A leucine on a β-strand is the landmark of this site on the ArnR1-like winged helix-turn-helix domain-containing protein: a hydrophobic side chain among loops and helices rich in lysine, arginine and glutamate. The binder is a 114-residue nanobody, numbered sequentially along its chain. All structures and outcomes described here are model predictions, untested by experiment.

Target sequence, possibly one domain of the protein: MDWDKYGFVSASKYRKKVVLALQKKPKTPKEIEEEVGYHLSHVSNTLGELSDEGIVRCLTEKRSKGRVYGLTKLGEEIAQQLVK

Starting nanobody: QVQLVETGGGLVQPGGSLRLSCTASGFEKIDPFPTWYRQAPGKQRELVAVIMIDSNGTNYTDSVRGRFTISRDNTKNMVYLQMNSLKPEDTAVYYCNVGSSDSWGQGTQVTVSS

The two are predicted to dock like this:
């Protein structure tokens, strides 16, 4: 477990909610927005932050419409710790 | 090293069904979501379906939702795509991938034509 990255996620309500939303299945930013209720721009920015840290990854080709994100292995470990 | 072999493509009439198979070794070592993509001539490769290994949660591109089903057999390192109610617009070469690899197999051709 990377506790620095766990702390990065757990320190933000946005990052926590996005990570937990992706624990169930890969999702588009719109699907995350509908589940967690944050503006799409906040969801997209949060996904960018999480991607930069290796917690999520975009599964769609560059410039594809309807981008789908999934948790990496690190992201799954963090999500499991968050729900303890 | 991820190795990917796609099979099961063919020529079918509209409304028909096909089941694609992917043998993938090492995909659980990279990231937890085996994925099917497709590419029609002159178009960009696009996501079709994805499955998370741990939760078996799935997602699909809108044009195939309700018609295609991704599944896996982790005892055989196999990933499947059941394609029902096929349409001419589904004509493409289908590829499987584990999402983090820039290595691609040759794919399997699916042609939907009367």
């Amino acid at each position: 477990m990377d506790w620095d990255k766990y702390g990065f996620v757990s320190a933000s309500k946005y990052r926590k909610k996005v990570v937990l939303a992706l624990q169930k299945k890969p999702k588009t930013p719109k699907e995350i927005e509908e589940e967690v209720g944050y503006h799409l721009s906040h969801v997209s920015n949060t996904l960018g932050e999480l991607s930069d840290e290796g917690i999520v990854r975009c599964l769609t080709e560059k410039r594809s419409k309807g981008r789908v994100y999934g948790l990496t292995k690190l992201g799954e470990e963090i999500a499991q710790q968050l729900v303890k | 090293q991820v190795q990917l072999v796609e099979t099961g493509g063919g020529l079918v009439q509209p409304g028909g069904s096909l089941r694609l198979s992917c043998t993938a070794s090492g995909f659980e070592k990279i990231d937890p979501f085996p994925t099917w993509y497709r590419q029609a001539p002159g178009k960009q490769r696009e996501l079709v379906a994805v499955i998370m290994i741990d939760s078996n949660g799935t997602n699909y591109t809108d044009s195939v939702r309700g018609r295609f089903t991704i599944s896996r057999d982790n005892t055989k390192n196999m990933v499947y795509l059941q394609m029902n109610s096929l349409k001419p617009e589904d004509t493409a070469v289908y590829y499987c991938n584990v999402g983090s690899s820039d290595s691609w197999g040759q794919g399997t051709q699916v042609t939907v034509s009367s």

That leucine, target L59, initially meets F33 of the binder's CDR1 and V50 of its CDR2, while framework residue Y37 hydrogen-bonds to its backbone. CDR1 also reaches target R57, and CDR2 lies against the target's K24–P26 loop and E76. Each variant is made from, and compared with, the current lead, meaning the best design so far.

## Variant 1: S100N

The CDR3 substitution S100N leaves the modelled interface about as good as before. The serine only grazes target R57, whereas the asparagine rests against target L59 and hydrogen-bonds to the backbone of T60. Binder R45 also gains a salt bridge with target E61. These added contacts bring no clear advantage, and the starting design remains the current lead.

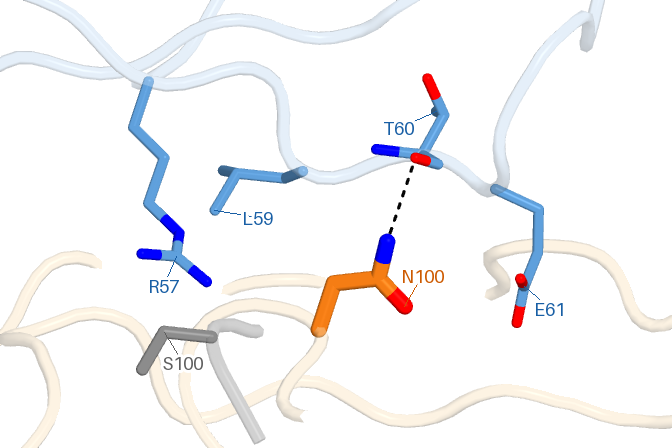
S100N near target R57, L59, T60 and E61, with the old binder laid onto the new pose; in the close-ups, the old side chain is gray, the new one orange and target residues blue. Each close-up shows one of several predicted models, with close polar atoms joined by dashes; the text goes by what most predictions agree on, which may be fewer bonds.

## Variant 2: D54R

With D54R in CDR2, the modelled interface improves. The aspartate sits against target E76, placing negative charges close together. Arginine forms a salt bridge with that glutamate and packs against both it and target K73, so relief of the repulsion is a likely source of the gain. Elsewhere, binder Q44, R45 and N59 add contacts with target R63, E61 and P26, respectively. This variant becomes the current lead.

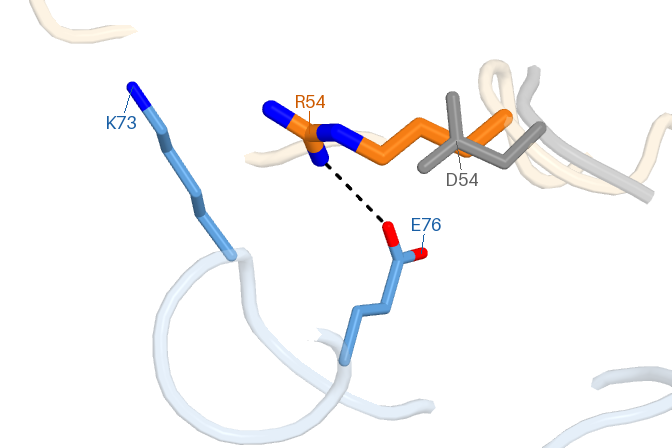
D54R beside target K73 and E76.

## Variant 3: K29F

The predicted effect of K29F, in CDR1, is neutral. Neither lysine nor phenylalanine holds a steady contact with the target, so the aromatic ring apparently has nothing to work with. Binder Q44 loses its packing against target R63, and binder R45 its salt bridge with E61, at no evident cost. The current lead keeps K29.

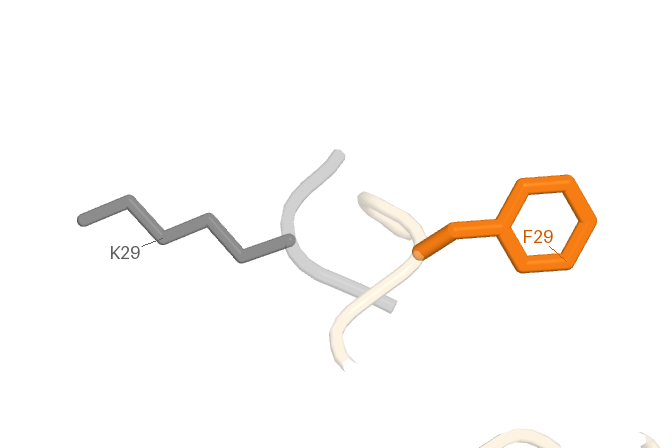
K29F, with the old binder laid onto the new pose and no target residue close enough to draw.

## Variant 4: G57E

G57E, in CDR2, produces a large predicted loss. The binder's glycine lightly brushes target K24, K25 and P26, and with glutamate in its place the model finds no reliable binding pose. An acid might seem well suited to the neighbouring lysines, but the position may lack room for a side chain, or need a backbone conformation that glycine adopts most easily. G57 is retained.

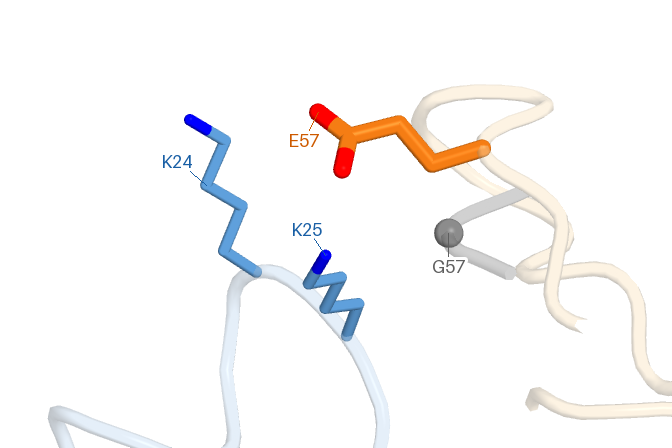
G57E near target K24 and K25.

## Variant 5: V50Y

When CDR2 carries V50Y, the nanobody is much less likely to bind, by the model. Valine fits against target P26 and L59, a small hydrophobic side chain on a nonpolar patch. The tyrosine variant cannot be placed with confidence, so its contacts are unknown. The ring is plausibly too bulky for the space, and the current lead keeps its valine.

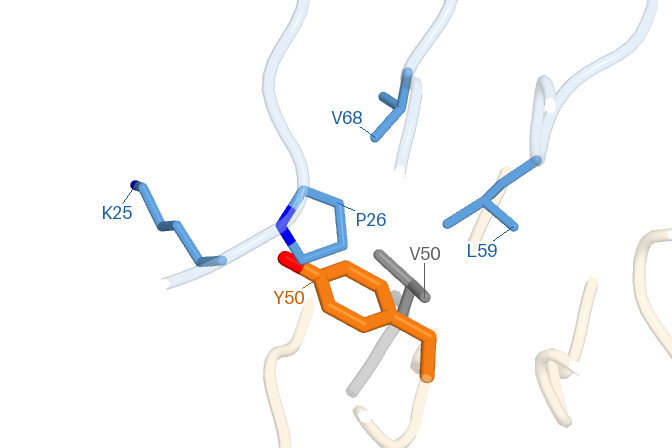
V50Y with target K25, P26, L59 and V68.

## Variant 6: S101G

S101G in CDR3 makes no appreciable difference to the prediction. Neither residue engages the target steadily, which suggests that the serine side chain contributes little. The contact between binder Q44 and target R63 again disappears without consequence. The substitution is not carried forward.

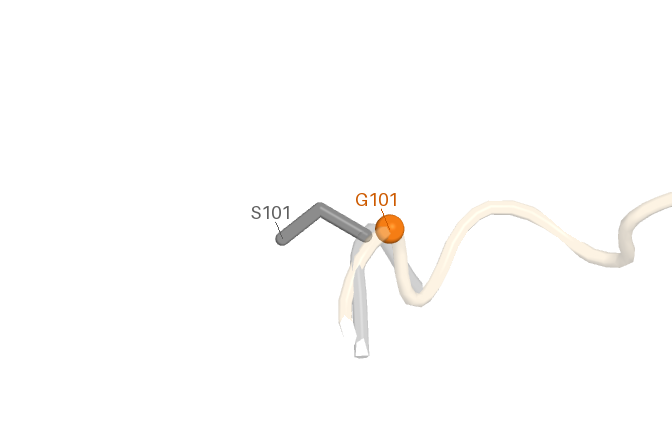
S101G, with no target residue near enough to be shown.

## Variant 7: T35W

The modelled interface deteriorates with T35W, in CDR1. Threonine has no lasting target contact, while tryptophan reaches target L59. Binder Q44 and R45 lose their packing against target R63 and E61, but similar losses were harmless in variant 3, so the contacts do not readily explain the result. One possibility is that the large indole crowds the binder residues already gathered around L59. T35 stays.

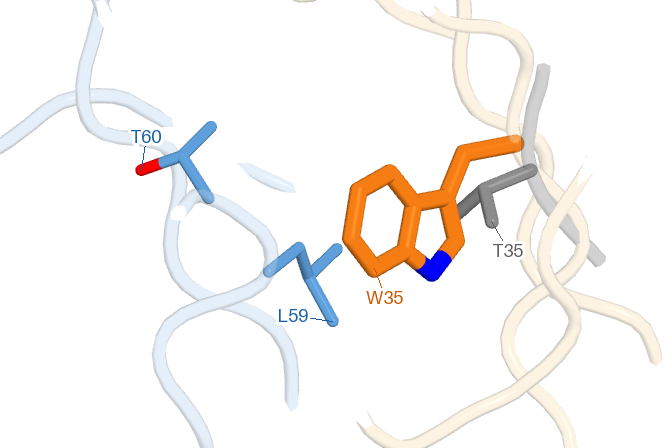
T35W next to target L59 and T60.

## Variant 8: S55N

For S55N in CDR2, the model predicts neither gain nor loss. Asparagine preserves the serine's hydrogen bond to the backbone of target K24, so either small polar residue seems able to do this job. Binder R54 gains a hydrogen bond to the backbone of target Q23, while binder N59 stops packing against P26. The current lead is unchanged.

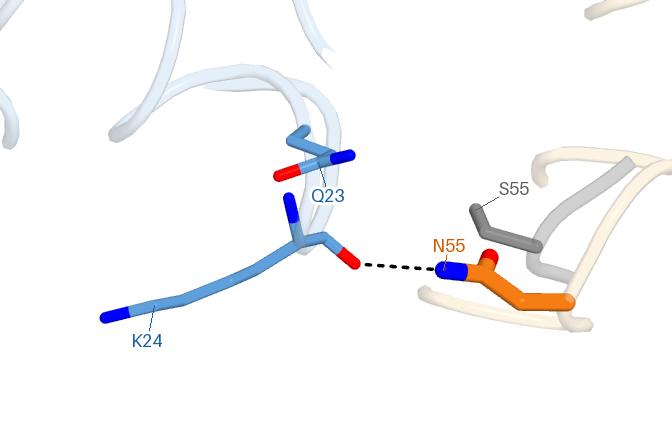
S55N alongside target Q23 and K24.

## Variant 9: T35D, S55G and G99D

Combining T35D, S55G and G99D, one in each CDR, has a strongly negative predicted effect. In the current lead, T35 has no steady target contact, S55 hydrogen-bonds to the backbone of target K24, and the backbone of G99 hydrogen-bonds to target R57. The variant yields no dependable pose. It removes the serine hydroxyl and introduces acids that may be costly to bury, but their separate effects cannot be resolved. None is adopted.

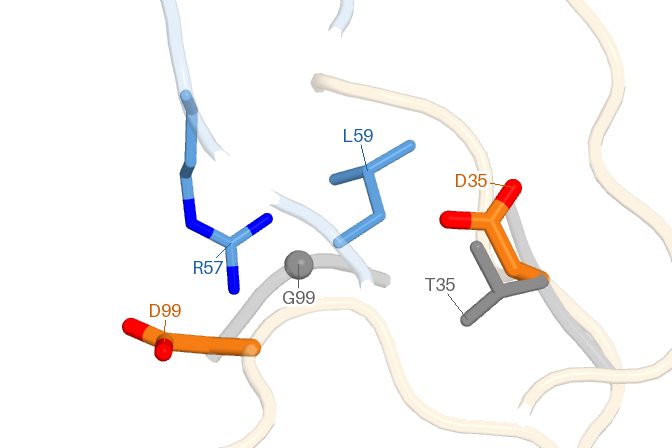
G99D and T35D near target R57 and L59, with the variant laid onto the earlier design's pose.

## Variant 10: T35N, V50D and S100Y

T35N, V50D and S100Y together give a large predicted loss. Of the original residues, only V50 is well engaged, against target P26 and L59; T35 has no stable contact and S100 just skims target R57. The model cannot settle on a pose for the variant. A carboxylate on that nonpolar patch is a reasonable suspect, although the accompanying substitutions may contribute. The current lead stands.

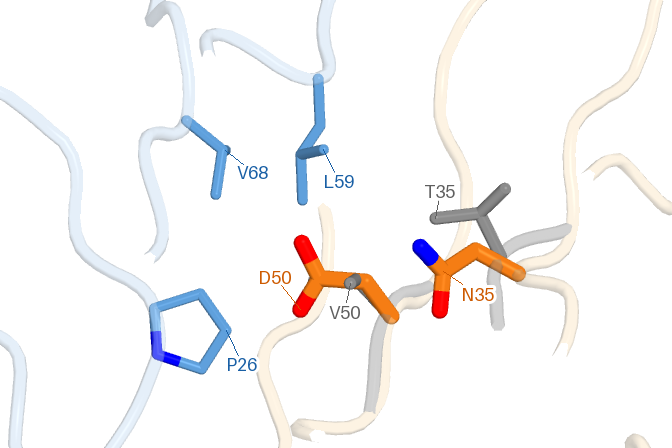
V50D and T35N with target P26, L59 and V68, the variant being laid onto the earlier design's pose.

## Variant 11: F33T

F33T in CDR1 makes the nanobody more likely to bind, by the model. Phenylalanine spreads over target R57, L59, G70, L71 and T72. Threonine covers less, but stays against L59 and adds a hydrogen bond to R57.

The surrounding contacts also shift. Binder Y37 now packs against target E61 and S64 and hydrogen-bonds to the E61 backbone, while binder Q44, R45 and V50 lose their packing against target R63, E61 and L59, respectively. A smaller side chain may let the nanobody seat itself more comfortably. T33 joins R54 in the current lead.

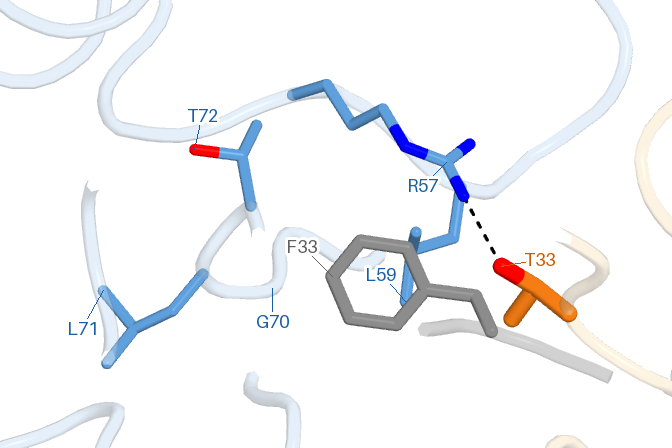
F33T among target R57, L59, G70, L71 and T72.

## Variant 12: T33L, S55T and S100N

With T33L, S55T and S100N, the predicted effect is positive. Leucine gives up the threonine's hydrogen bond to target R57 and packs against L59 and G70. S55 has only a marginal contact with target Q23 and K24 in the current lead, whereas T55 packs against K24 and hydrogen-bonds to its backbone. Position 100 has no steady contact before or after.

Binder L47, V50 and M52 gain packing against target T60, L59 and Q23, respectively. Binder D31 loses a backbone hydrogen bond with target R57, and Y37 lets go of E61. A closer fit at positions 33 and 55 could explain the gain, but neither substitution is tested alone; S100N alone was neutral in the starting design. All three are carried forward.

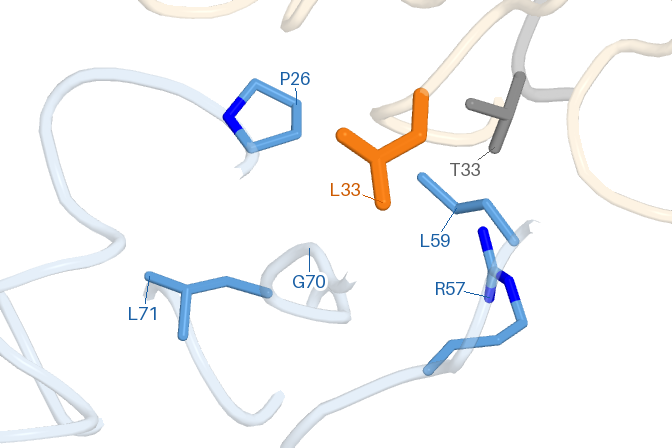
T33L with target P26, R57, L59, G70 and L71.

## Variant 13: D31Q, T55K and N59K

The modelled interface deteriorates sharply with D31Q in CDR1 and T55K and N59K in CDR2. Each replaces a polar anchor: binder D31 forms a salt bridge with target R57, T55 bonds to the backbone of target K24, and N59 hydrogen-bonds to target E31 and the backbone of P26. No credible pose emerges. Losing the acid, or adding lysines beside an already basic loop, could be responsible. The set is discarded.

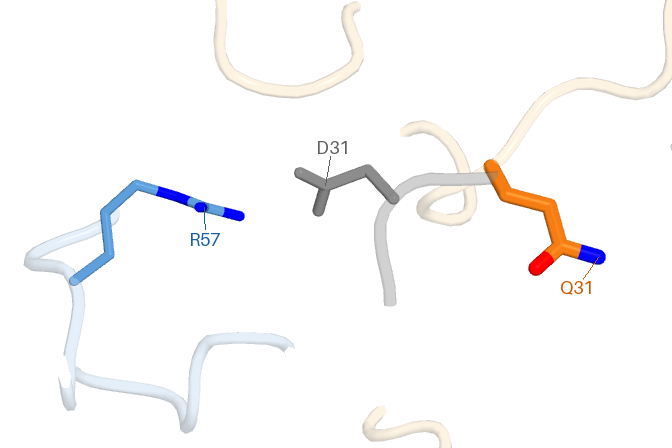
D31Q near target R57, with the variant laid onto the earlier design's pose.

## Variant 14: G99A

G99A in CDR3 leaves the predicted likelihood of binding essentially level. Glycine and alanine both make only glancing contact with target R57, so the added methyl group appears tolerated but unproductive. The current lead keeps G99.

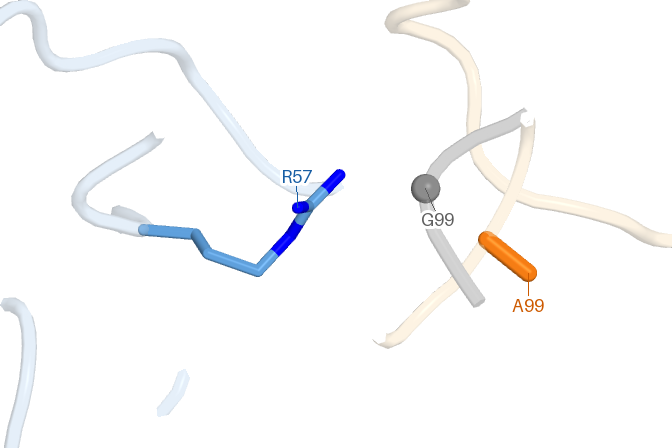
G99A beside target R57.

## Variant 15: L33M, V50M and T58R

A large predicted loss follows from L33M, V50M and T58R. In the current lead, L33 and V50 both pack against target L59, and T58 in CDR2 lies at the fringe of target K25 and P26. The variant has no trustworthy pose. Flexible methionines may fit less well than branched side chains, and the arginine may be repelled by K25, but no single cause is isolated. None is kept.

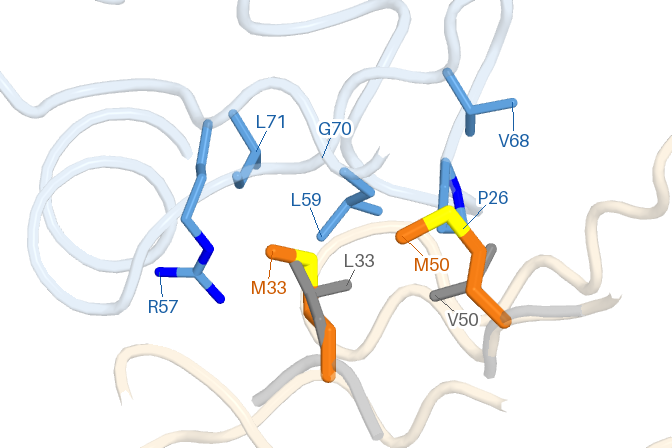
L33M and V50M with target P26, R57, L59, V68, G70 and L71, the variant being laid onto the earlier design's pose.

## Variant 16: G57N

The predicted effect of G57N, in CDR2, is strongly negative. Where glycine only brushes the target's K24–P26 loop, asparagine packs against K24 and hydrogen-bonds to the backbones of Q23 and K24. Binder T55, however, loses its hold on K24. Binder D31 trades its salt bridge with target R57 for backbone hydrogen bonding with R57 and K73 and packing against K73.

Since both an acidic and a neutral replacement fare poorly, limited space or backbone geometry is a likelier explanation than charge alone. G57 remains.

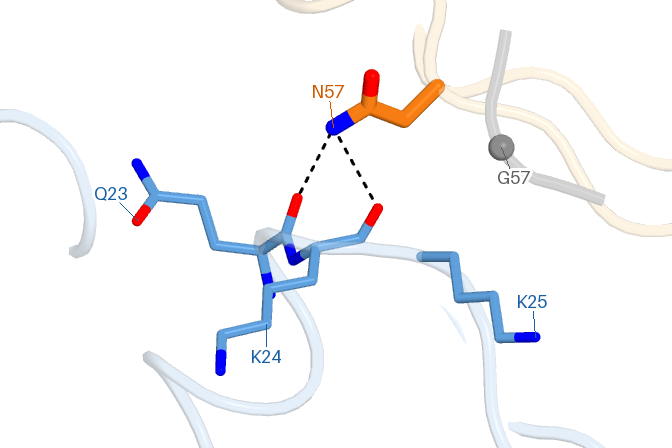
G57N against target Q23, K24 and K25.

## The resulting design and the demands of the site

The best design overall is variant 12, which differs from the start by F33L, D54R, S55T and S100N. Its interface is confidently modelled and represents a large predicted gain over the starting nanobody.

Final sequence: QVQLVETGGGLVQPGGSLRLSCTASGFEKIDPLPTWYRQAPGKQRELVAVIMIRTNGTNYTDSVRGRFTISRDNTKNMVYLQMNSLKPEDTAVYYCNVGNSDSWGQGTQVTVSS

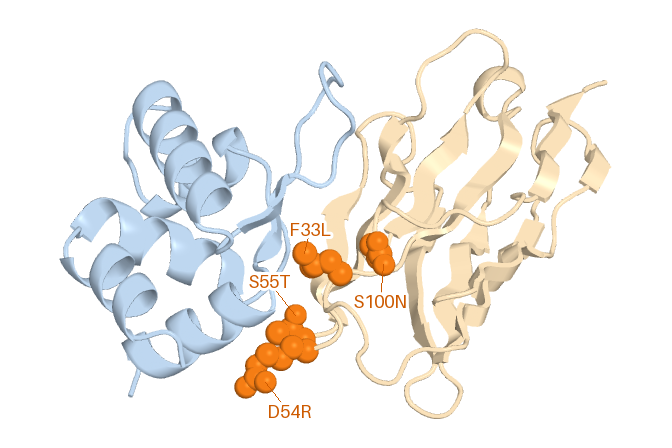
The whole final complex, with the target pale blue, the binder pale orange and side chains that differ from the start as orange spheres.

The predictions favor compact, branched side chains around target L59: valine at binder position 50, and leucine or threonine in preference to phenylalanine at 33. Opposite target E76 they favor arginine over aspartate at 54, although the final model shows packing there without the earlier salt bridge. The target's K24–P26 loop suits a small hydrogen-bonding residue at binder position 55 and glycine at 57.

The favored design also keeps binder D31 paired with target R57, N59 bonded to target P26 and E31, and M52 against target Q23, K25 and E76. Framework residues Y37, Q44 and L47 hold the target's L59–K62 stretch. None of these is varied alone, so their individual weight is uncertain.

Single substitutions at binder positions 29, 99, 100 and 101 bring no predicted gain. What the predictions advise against is a large aromatic at 35 or 50, an acid facing target E76, and replacing the glycine at 57, even with a residue that makes new contacts.